The starting design is a three-helix minibinder that lies against a bacterial Fido domain-containing protein. All structures and binding effects are calculated and have yet to be confirmed by experiment.

Target: MNNLINWTNEQLERKEIHPILLVSHFVYEFLSIHPFQDGNGRLSRLLTTLLLLQNEYLFVQYVSFENLIEKSKKEYYRALIDGQKNRNNENENIAGWIIYFLDRLKELTEKLDKKYKSLEEKRNYLSPRQKKIKEYVKDNQPVKFSDIANNFKEINKNTLKKDLQYMKRDKEIKALGERKGTVYIVDDENVLN

Starting design: MPEKVTPEELEGMAEVLRIALRPVGNDNEAKVERVKRAAVEADMTLEDAEILFRVMIRQVLNQ

Here is the predicted structure of the unmutated complex.
């Protein structure tokens, strides 16, 4: 894993190949080395996000590229398998995979435009109290309710619970995990979502 | 039933975060271990753990 990442970053630094093609190739190679076990697909998506952000494709922080891949799993596996069937001979052709990847990037930019228009129609905003809560979560995430309550002792706990429920409903924050261990983060799909 | 994240999957996600933190500097292992501990203590599914690590990676790279 580190060797492939280091090689890909080295190629990106050389600027001899378009960065999108390198990232597409990286994902193909990673998945070909670690075939379709649970977790490997999710790791490849995290690594794709890392590489895109490191190479100034910042739009991926506004719309979930990973979600688009997940929603097109049938095409994803088809494109991957078609590339891999000749992996160890001279007939290997990853063009179908690259086209799939580029189509997902096009779809992402279309979703970004749509989400931008949707945000202009939304009138949701946070109260000054709720803005302070969100900033605390952003600065200290992942955080438990008890940590938030201890930082904002001046806020009644029932009011704080209602604030968090409202902020979750409006996708400003997200709760992860279960019960006593539940933590809060700023919702990464709601920058423009 | 959503599957809980395994230690191996969690370590894989932690490695990606570790890579993202490398240019930032000090206390990277402590930050990675804090995030891993949160996922374990929250009994997270694989999906929730992926979301957590994605958010932490984006936060690191947007600084």
């Amino acid at each position: 894993m580190n060797n492939l990442i280091n090689w890909t970053n080295e190629q990106l630094e050389r600027k001899e190949i378009h960065p999108i093609l390198l990232v597409s190739h990286f994902v193909y190679e990673f998945l070909s080395i670690h075939p379709f076990q649970d977790g490997n697909g999710r790791l490849s998506r995290l690594l794709t996000t890392l590489l895109l952000l490191q190479n100034e494709y910042l739009f991926v922080q506004y719309v979930s590229f990973e979600n688009l891949i997940e929603k097109s799993k049938k095409e994803y596996y088809r494109a991957l398998i078609d590339g891999q069937k000749n992996r160890n001979n001279e007939n290997e052709n990853i063009a179908g995979w690259i086209i799939y990847f580029l189509d997902r990037l096009k779809e992402l930019t279309e979703k970004l435009d749509k989400k931008y228009k949707s945000l202009e129609e939304k009138r949701n905003y946070l109260s000054p109290r709720q803005k302070k809560i969100k900033e605390y979560v952003k600065d200290n995430q992942p955080v438990k309710f008890s940590d938030i309550a201890n930082n904002f002792k001046e806020i009644n706990k029932n009011t704080l619970k209602k604030d968090l429920q409202y902020m979750k409903r409006d996708k400003e924050i997200k709760a992860l995990g279960e019960r006593k261990g539940t933590v809060y983060i700023v919702d990464d799909e709601n920058v423009l979502n | 039933m959503p599957e809980k994240v395994t230690p191996e999957e969690l370590e894989g996600m932690a490695e990606v975060l570790r890579i993202a933190l490398r240019p930032v500097g000090n206390d990277n292992e402590a930050k990675v271990e804090r995030v891993k501990r949160a996922a374990v203590e929250a009994d997270m599914t694989l999906e929730d753990a992926e979301i957590l690590f994605r958010v932490m990676i984006r936060q690191v790279l947007n600084q």

The binder's first and third helices cover a hydrophobic patch formed by target Leu43, Leu46, Leu47, Leu50 and Leu53. Its second and third helices, with the loop between them, meet a second surface around target Pro142, Leu176 and Glu178. This design is the current lead as the rounds begin.

In round 1, binding with leucine in place of Glu9 and phenylalanine in place of Leu46 is predicted to be weaker. Leu9 keeps the contact with target Gly39 and adds target Leu43, but Phe46 only grazes target Arg42, against which the leucine packs. Binder Arg54 also loses its salt bridge to target Glu189. The ring may fit poorly, although the two effects cannot be separated.

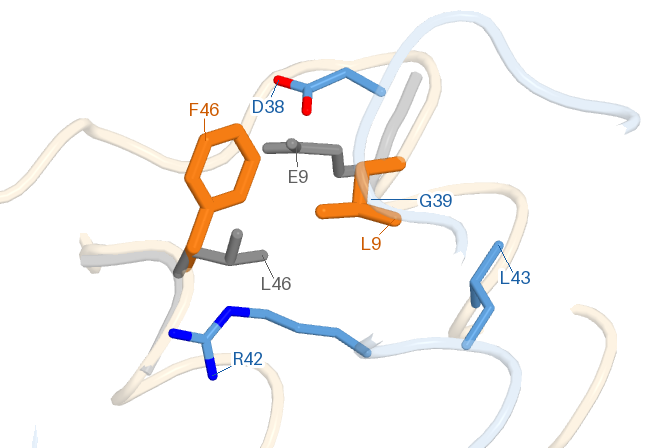
Phe46 and Leu9 near target Asp38, Gly39, Arg42 and Leu43, with old side chains gray, new ones orange and target residues blue. Each close-up shows one of several predicted models, with close polar atoms joined by dashes; some don't hold up in repeat predictions, and the text doesn't count them.

Round 2 puts glutamate in place of Leu46 and alanine in place of Leu61, giving what is modelled as a much worse binder. No reliable pose emerges. Alanine is probably too short to cover target Leu50, Leu53 and Gln54 as Leu61 does, though the new charge may also contribute.

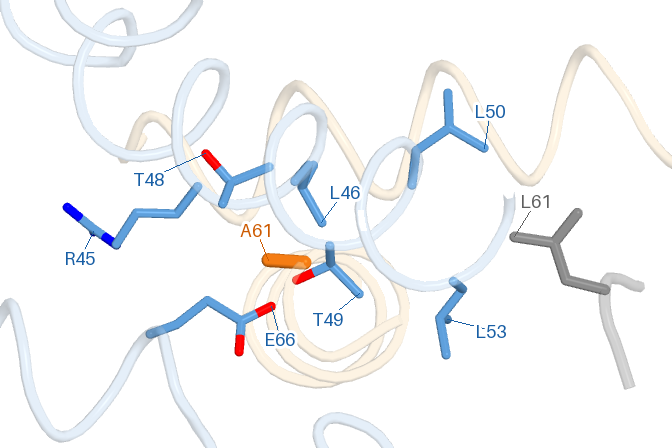
Alanine in place of Leu61, overlaid on the earlier pose, near target Leu46, Leu50 and Leu53.

In round 3, alanine in place of Glu50 and aspartate in place of Asn62 are predicted to impair binding. Ala50 touches target Leu46 but cannot replace the salt bridge to target Arg42, and Asp62 gives up the hydrogen bond to target Gln61. Either lost polar contact could matter.

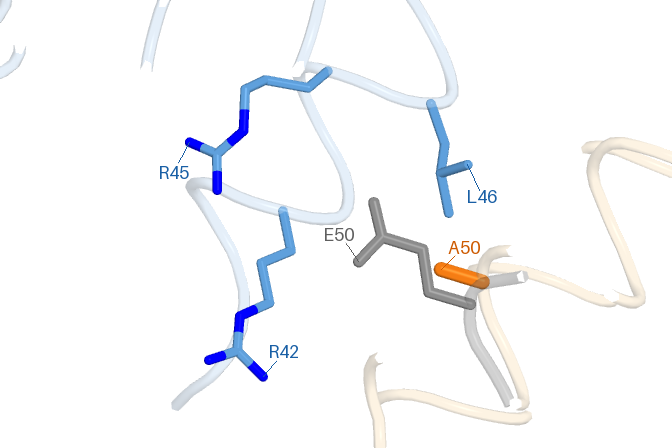
Alanine in place of Glu50 beside target Arg42, Arg45 and Leu46.

In round 4, binding with glycine in place of Ala42 and tyrosine in place of Leu61 is computed to be stronger. Gly42, at the end of the second helix, keeps the backbone hydrogen bond to target Glu178, and binder Met44 now reaches target Gly177. Tyr61 covers the same target Leu50, Leu53 and Gln54 with a broader side chain. Closer packing at either site could explain the gain, and this variant becomes the current lead.

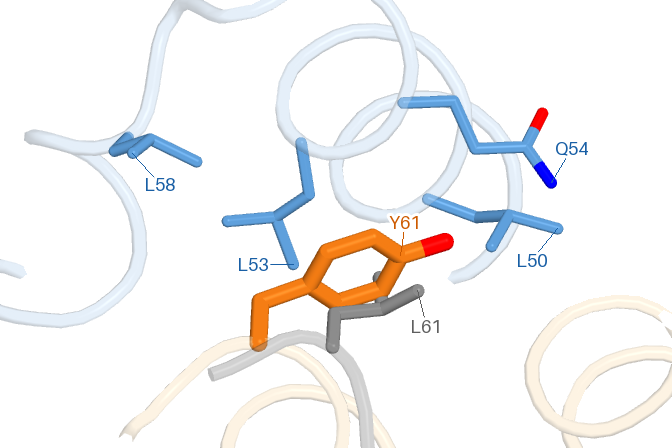
Tyrosine in place of Leu61 beside target Leu50, Leu53 and Gln54.

Round 5, with threonine in place of Ile19 and asparagine in place of Asp43, yields a far poorer binder by prediction. Asn43 turns a like-charge approach to target Glu178 into a hydrogen bond. However, the smaller, polar Thr19 leaves target Leu50 for target Ile5, and binder Met13 and Val16 lose leucine contacts. Disturbed packing of the first helix is the likelier cause.

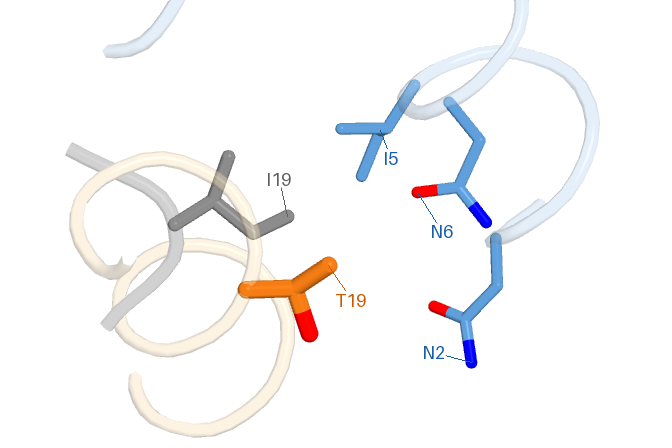
Threonine in place of Ile19 near target Asn2, Ile5 and Asn6, with the old binder overlaid on the new pose.

In round 6, arginine in place of Glu15, leucine in place of Glu47 and proline in place of Val55 are expected to impair binding severely. The complex cannot be modelled with confidence. In the current lead, Glu15 contacts target Met1 and Asn2, Glu47 is peripheral, and Val55 rests on target Ile185 and Asp188. Proline lacks a backbone amide hydrogen and plausibly disrupts the third helix.

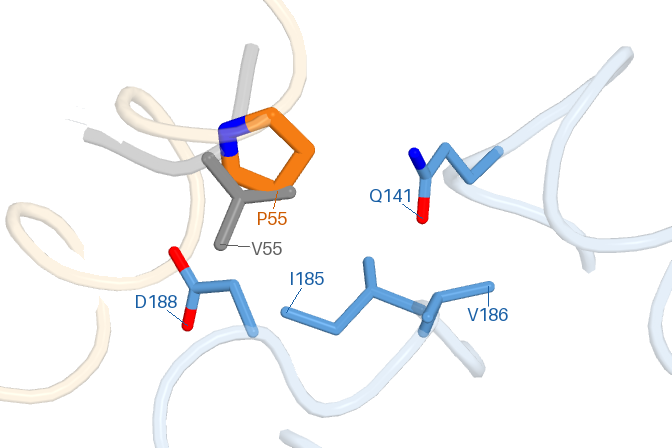
Proline in place of Val55 near target Gln141, Ile185 and Asp188.

In round 7, binding with asparagine in place of Asp43 and alanine in place of Glu50 is predicted to be weaker. Asn43 again bonds to target Glu178, but the salt bridge to target Arg42 disappears, as does the hydrogen bond from binder Asp48 to target Gly177. Both Ala50 variants fall behind, suggesting that the acid is useful despite lying near target Glu66.

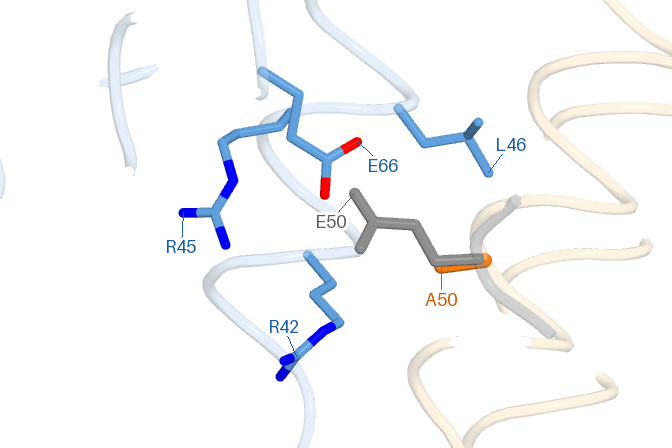
Alanine in place of Glu50 among target Arg42, Arg45, Leu46 and Glu66.

Round 8 combines alanine in place of Gly42, asparagine in place of Arg58 and leucine in place of Tyr61, and the model indicates a worse binder. Asn58 retains packing on target Gln61 but loses the arginine's backbone hydrogen bonds and its salt bridges to target Glu66 and Asp188. The two reversions accompany the loss of binder Met44's contact with target Gly177 and of position 61's contact with target Gln54. No single cause stands out.

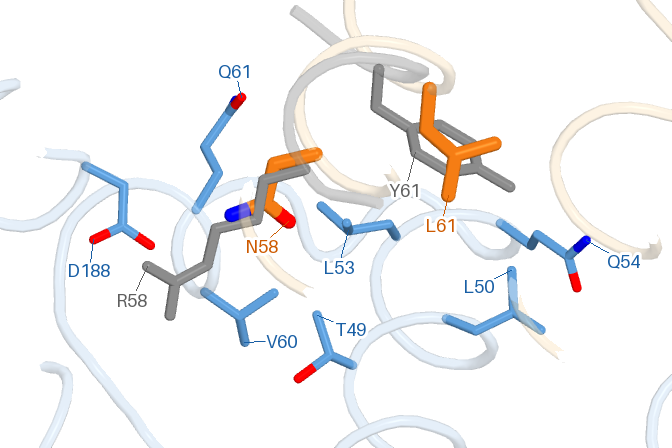
Asn58 and Leu61, replacing arginine and tyrosine, near target Leu50, Leu53, Gln54, Gln61 and Asp188.

In round 9, isoleucine in place of Val16, tyrosine in place of Asp48 and lysine in place of Arg54 are predicted to impair binding sharply. Ile16 touches the same target leucines as valine. Tyr48 stays on target Leu176 but loses the hydrogen bond to target Gly177, while Lys54 pairs with target Glu66 instead of Asp188. These changes and several lost packing contacts suggest a generally looser fit.

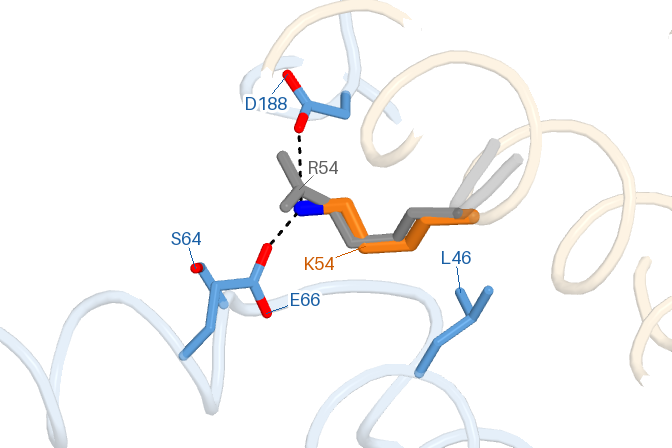
Lysine in place of Arg54 near target Leu46, Glu66 and Asp188.

In round 10, binding with tyrosine in place of Glu9, lysine in place of Arg54 and serine in place of Ile57 is computed to be weaker. Tyr9 adds packing on target Arg42, but Lys54 forms no salt bridge and the small, polar Ser57 leaves target Leu46. Both Lys54 variants fare worse, consistent with arginine's longer reach suiting this acidic region, though neither isolates it.

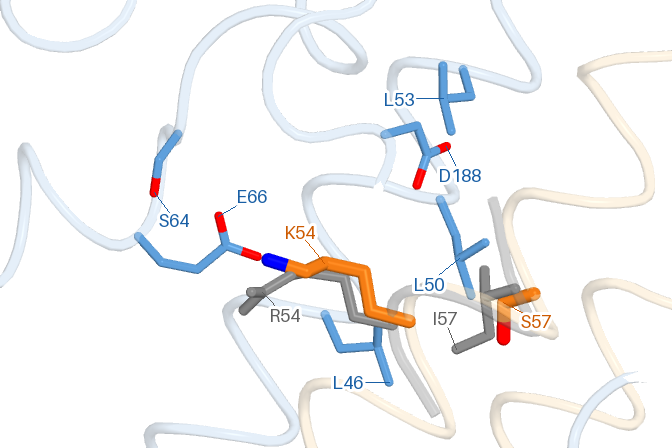
Lys54 and Ser57, replacing arginine and isoleucine, near target Leu46, Leu50, Glu66 and Asp188.

Round 11 places glutamate at Arg58 and leucine at Tyr61, a change predicted to be roughly neutral. Glu58 loses the arginine's salt bridges and approaches the like charges of target Asp187 and Glu189, yet binder Arg54 shifts to pair with target Asp187. Leu61 keeps all three of tyrosine's packing partners. Arg58 thus appears dispensable and leucine tolerable at position 61, but the current lead stands.

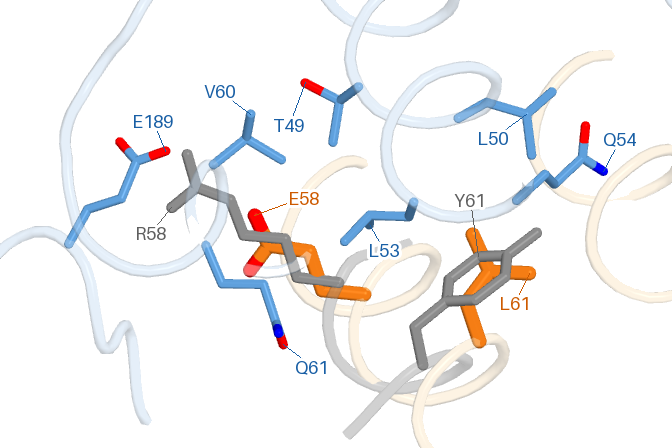
Glu58 and Leu61, replacing arginine and tyrosine, near target Leu50, Leu53, Gln54, Gln61 and Glu189.

In round 12, lysine in place of both Asp43 and Tyr61 is expected to impair binding. Lys43 exchanges one like-charge neighbour for another, target Arg179. Lys61 keeps target Gln54 but leaves target Leu50 and Leu53, as might be expected of a charged group beside a hydrophobic patch.

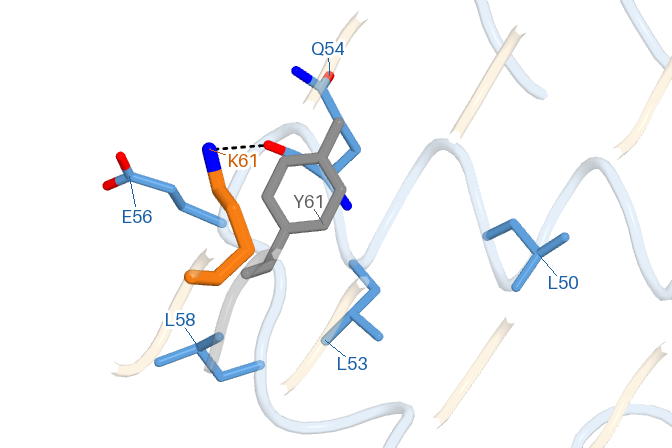
Lysine in place of Tyr61 near target Leu50, Leu53 and Gln54.

In round 13, binding with proline in place of Met13 and isoleucine in place of Glu15 is predicted to be far weaker. The variant has no dependable pose. Proline may distort the first helix where methionine meets target Leu46, and isoleucine cannot supply glutamate's hydrogen bond to target Asn2.

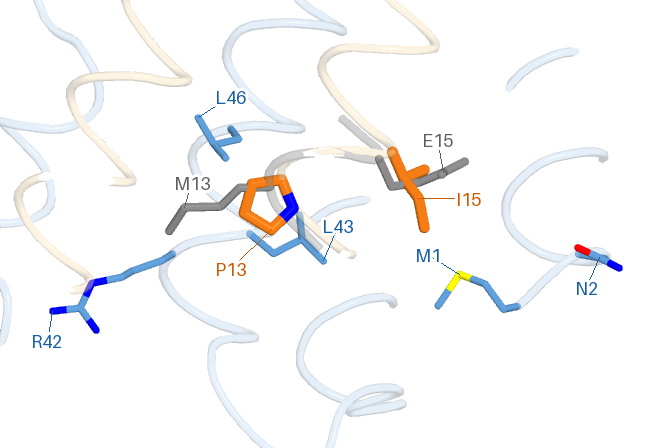
Pro13 and Ile15, replacing methionine and glutamate, near target Met1, Asn2, Leu43 and Leu46.

Round 14 introduces arginine in place of Glu3, asparagine in place of Asp43 and threonine in place of Ile51, producing what is modelled as a better binder. Arg3 forms a salt bridge with target Asp38, where glutamate has no steady contact, and Asn43 hydrogen-bonds to target Glu178. Thr51 keeps target Leu176 while releasing target Lys174. Better charge matching is a plausible explanation, although Asn43 does not rescue rounds 5 or 7. All three substitutions enter the current lead.

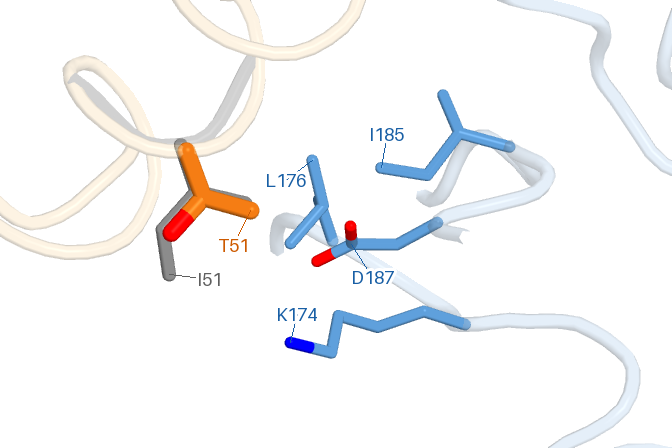
Threonine in place of Ile51 near target Lys174, Leu176 and Ile185.

In round 15, serine in place of Thr45 and alanine in place of Arg58 are predicted to improve binding. Neither residue at position 45 contacts the target steadily. Ala58 gives up backbone hydrogen bonds and the salt bridges that Arg58 now makes to target Asp187 and Glu189, while binder Arg54 gains contacts with both acids. One arginine may suffice here, but the contacts do not fully explain the gain. Both substitutions are carried forward.

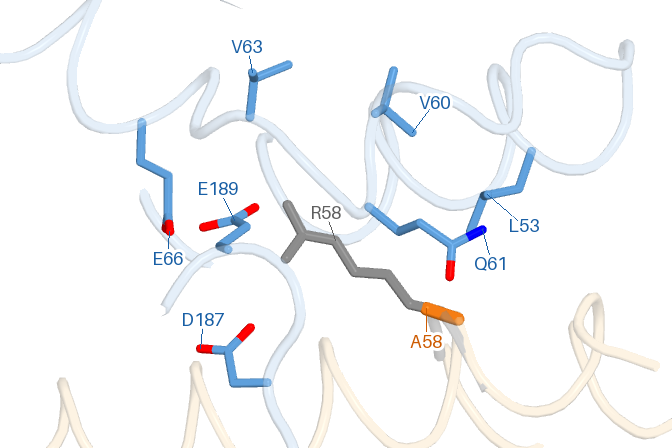
Alanine in place of Arg58 near target Leu53, Gln61, Asp187 and Glu189.

In round 16, binding with alanine in place of Gly42 and lysine in place of Gln59 is computed to be much weaker. Lys59 abandons target Gln141 for the backbone of target Lys138, and binder Arg54 loses its salt bridge to target Asp187. As in round 8, restoring alanine coincides with binder Met44 leaving target Gly177, hinting that glycine lets the loop sit closer.

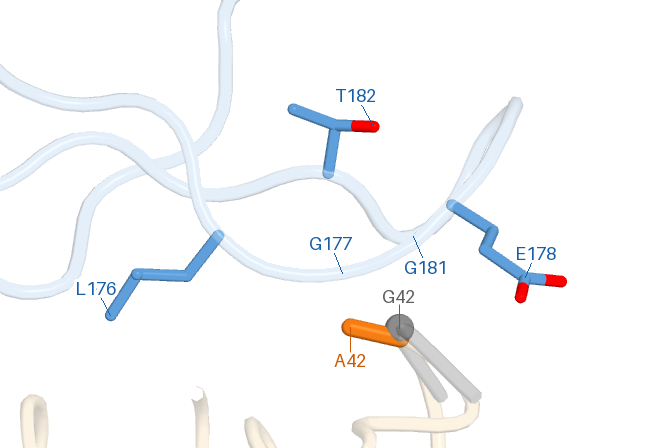
Alanine in place of Gly42 near target Gly177, Glu178 and Gly181.

The best design is that of round 15, with a confidently modelled interface and predicted binding far stronger than at the start. It carries Arg3, Gly42, Asn43, Ser45, Thr51, Ala58 and Tyr61.

Final design: MPRKVTPEELEGMAEVLRIALRPVGNDNEAKVERVKRAAVEGNMSLEDAETLFRVMIAQVYNQ

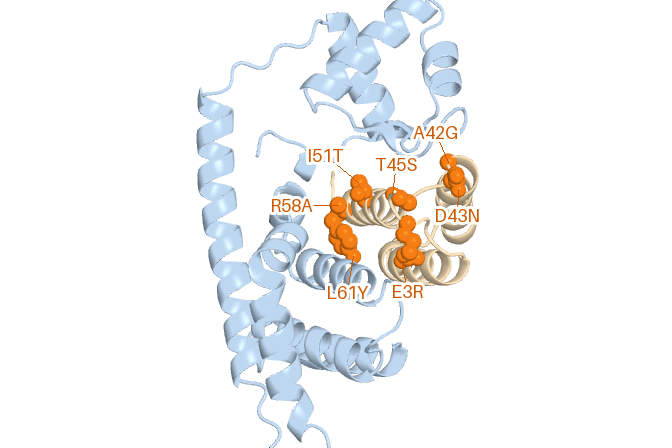
The final complex, with the target pale blue, the binder pale orange and the changed side chains as orange spheres.

Although no substitution is tested alone, the predictions favor hydrophobic coverage of the target's leucine patch by binder Met13, Val16, Ile19, Ile57 and a tyrosine or leucine at position 61. On the second surface, binder Met44, Leu52, Val55 and Met56 supply the packing, and Gly42 followed by a neutral Asn43 suits the loop around target Glu178.

Among polar contacts, the predictions favor keeping binder Glu50 against target Arg42, Arg54 against target Asp187 and Glu189, Asp48 at the backbone of target Gly177, and Gln59 against target Gln141. Arginine at binder position 3 complements target Asp38, although the final model shows only packing there, and position 58 can be small. The changes to avoid are prolines within the binder's helices, and small polar or charged residues where it meets the target's leucines.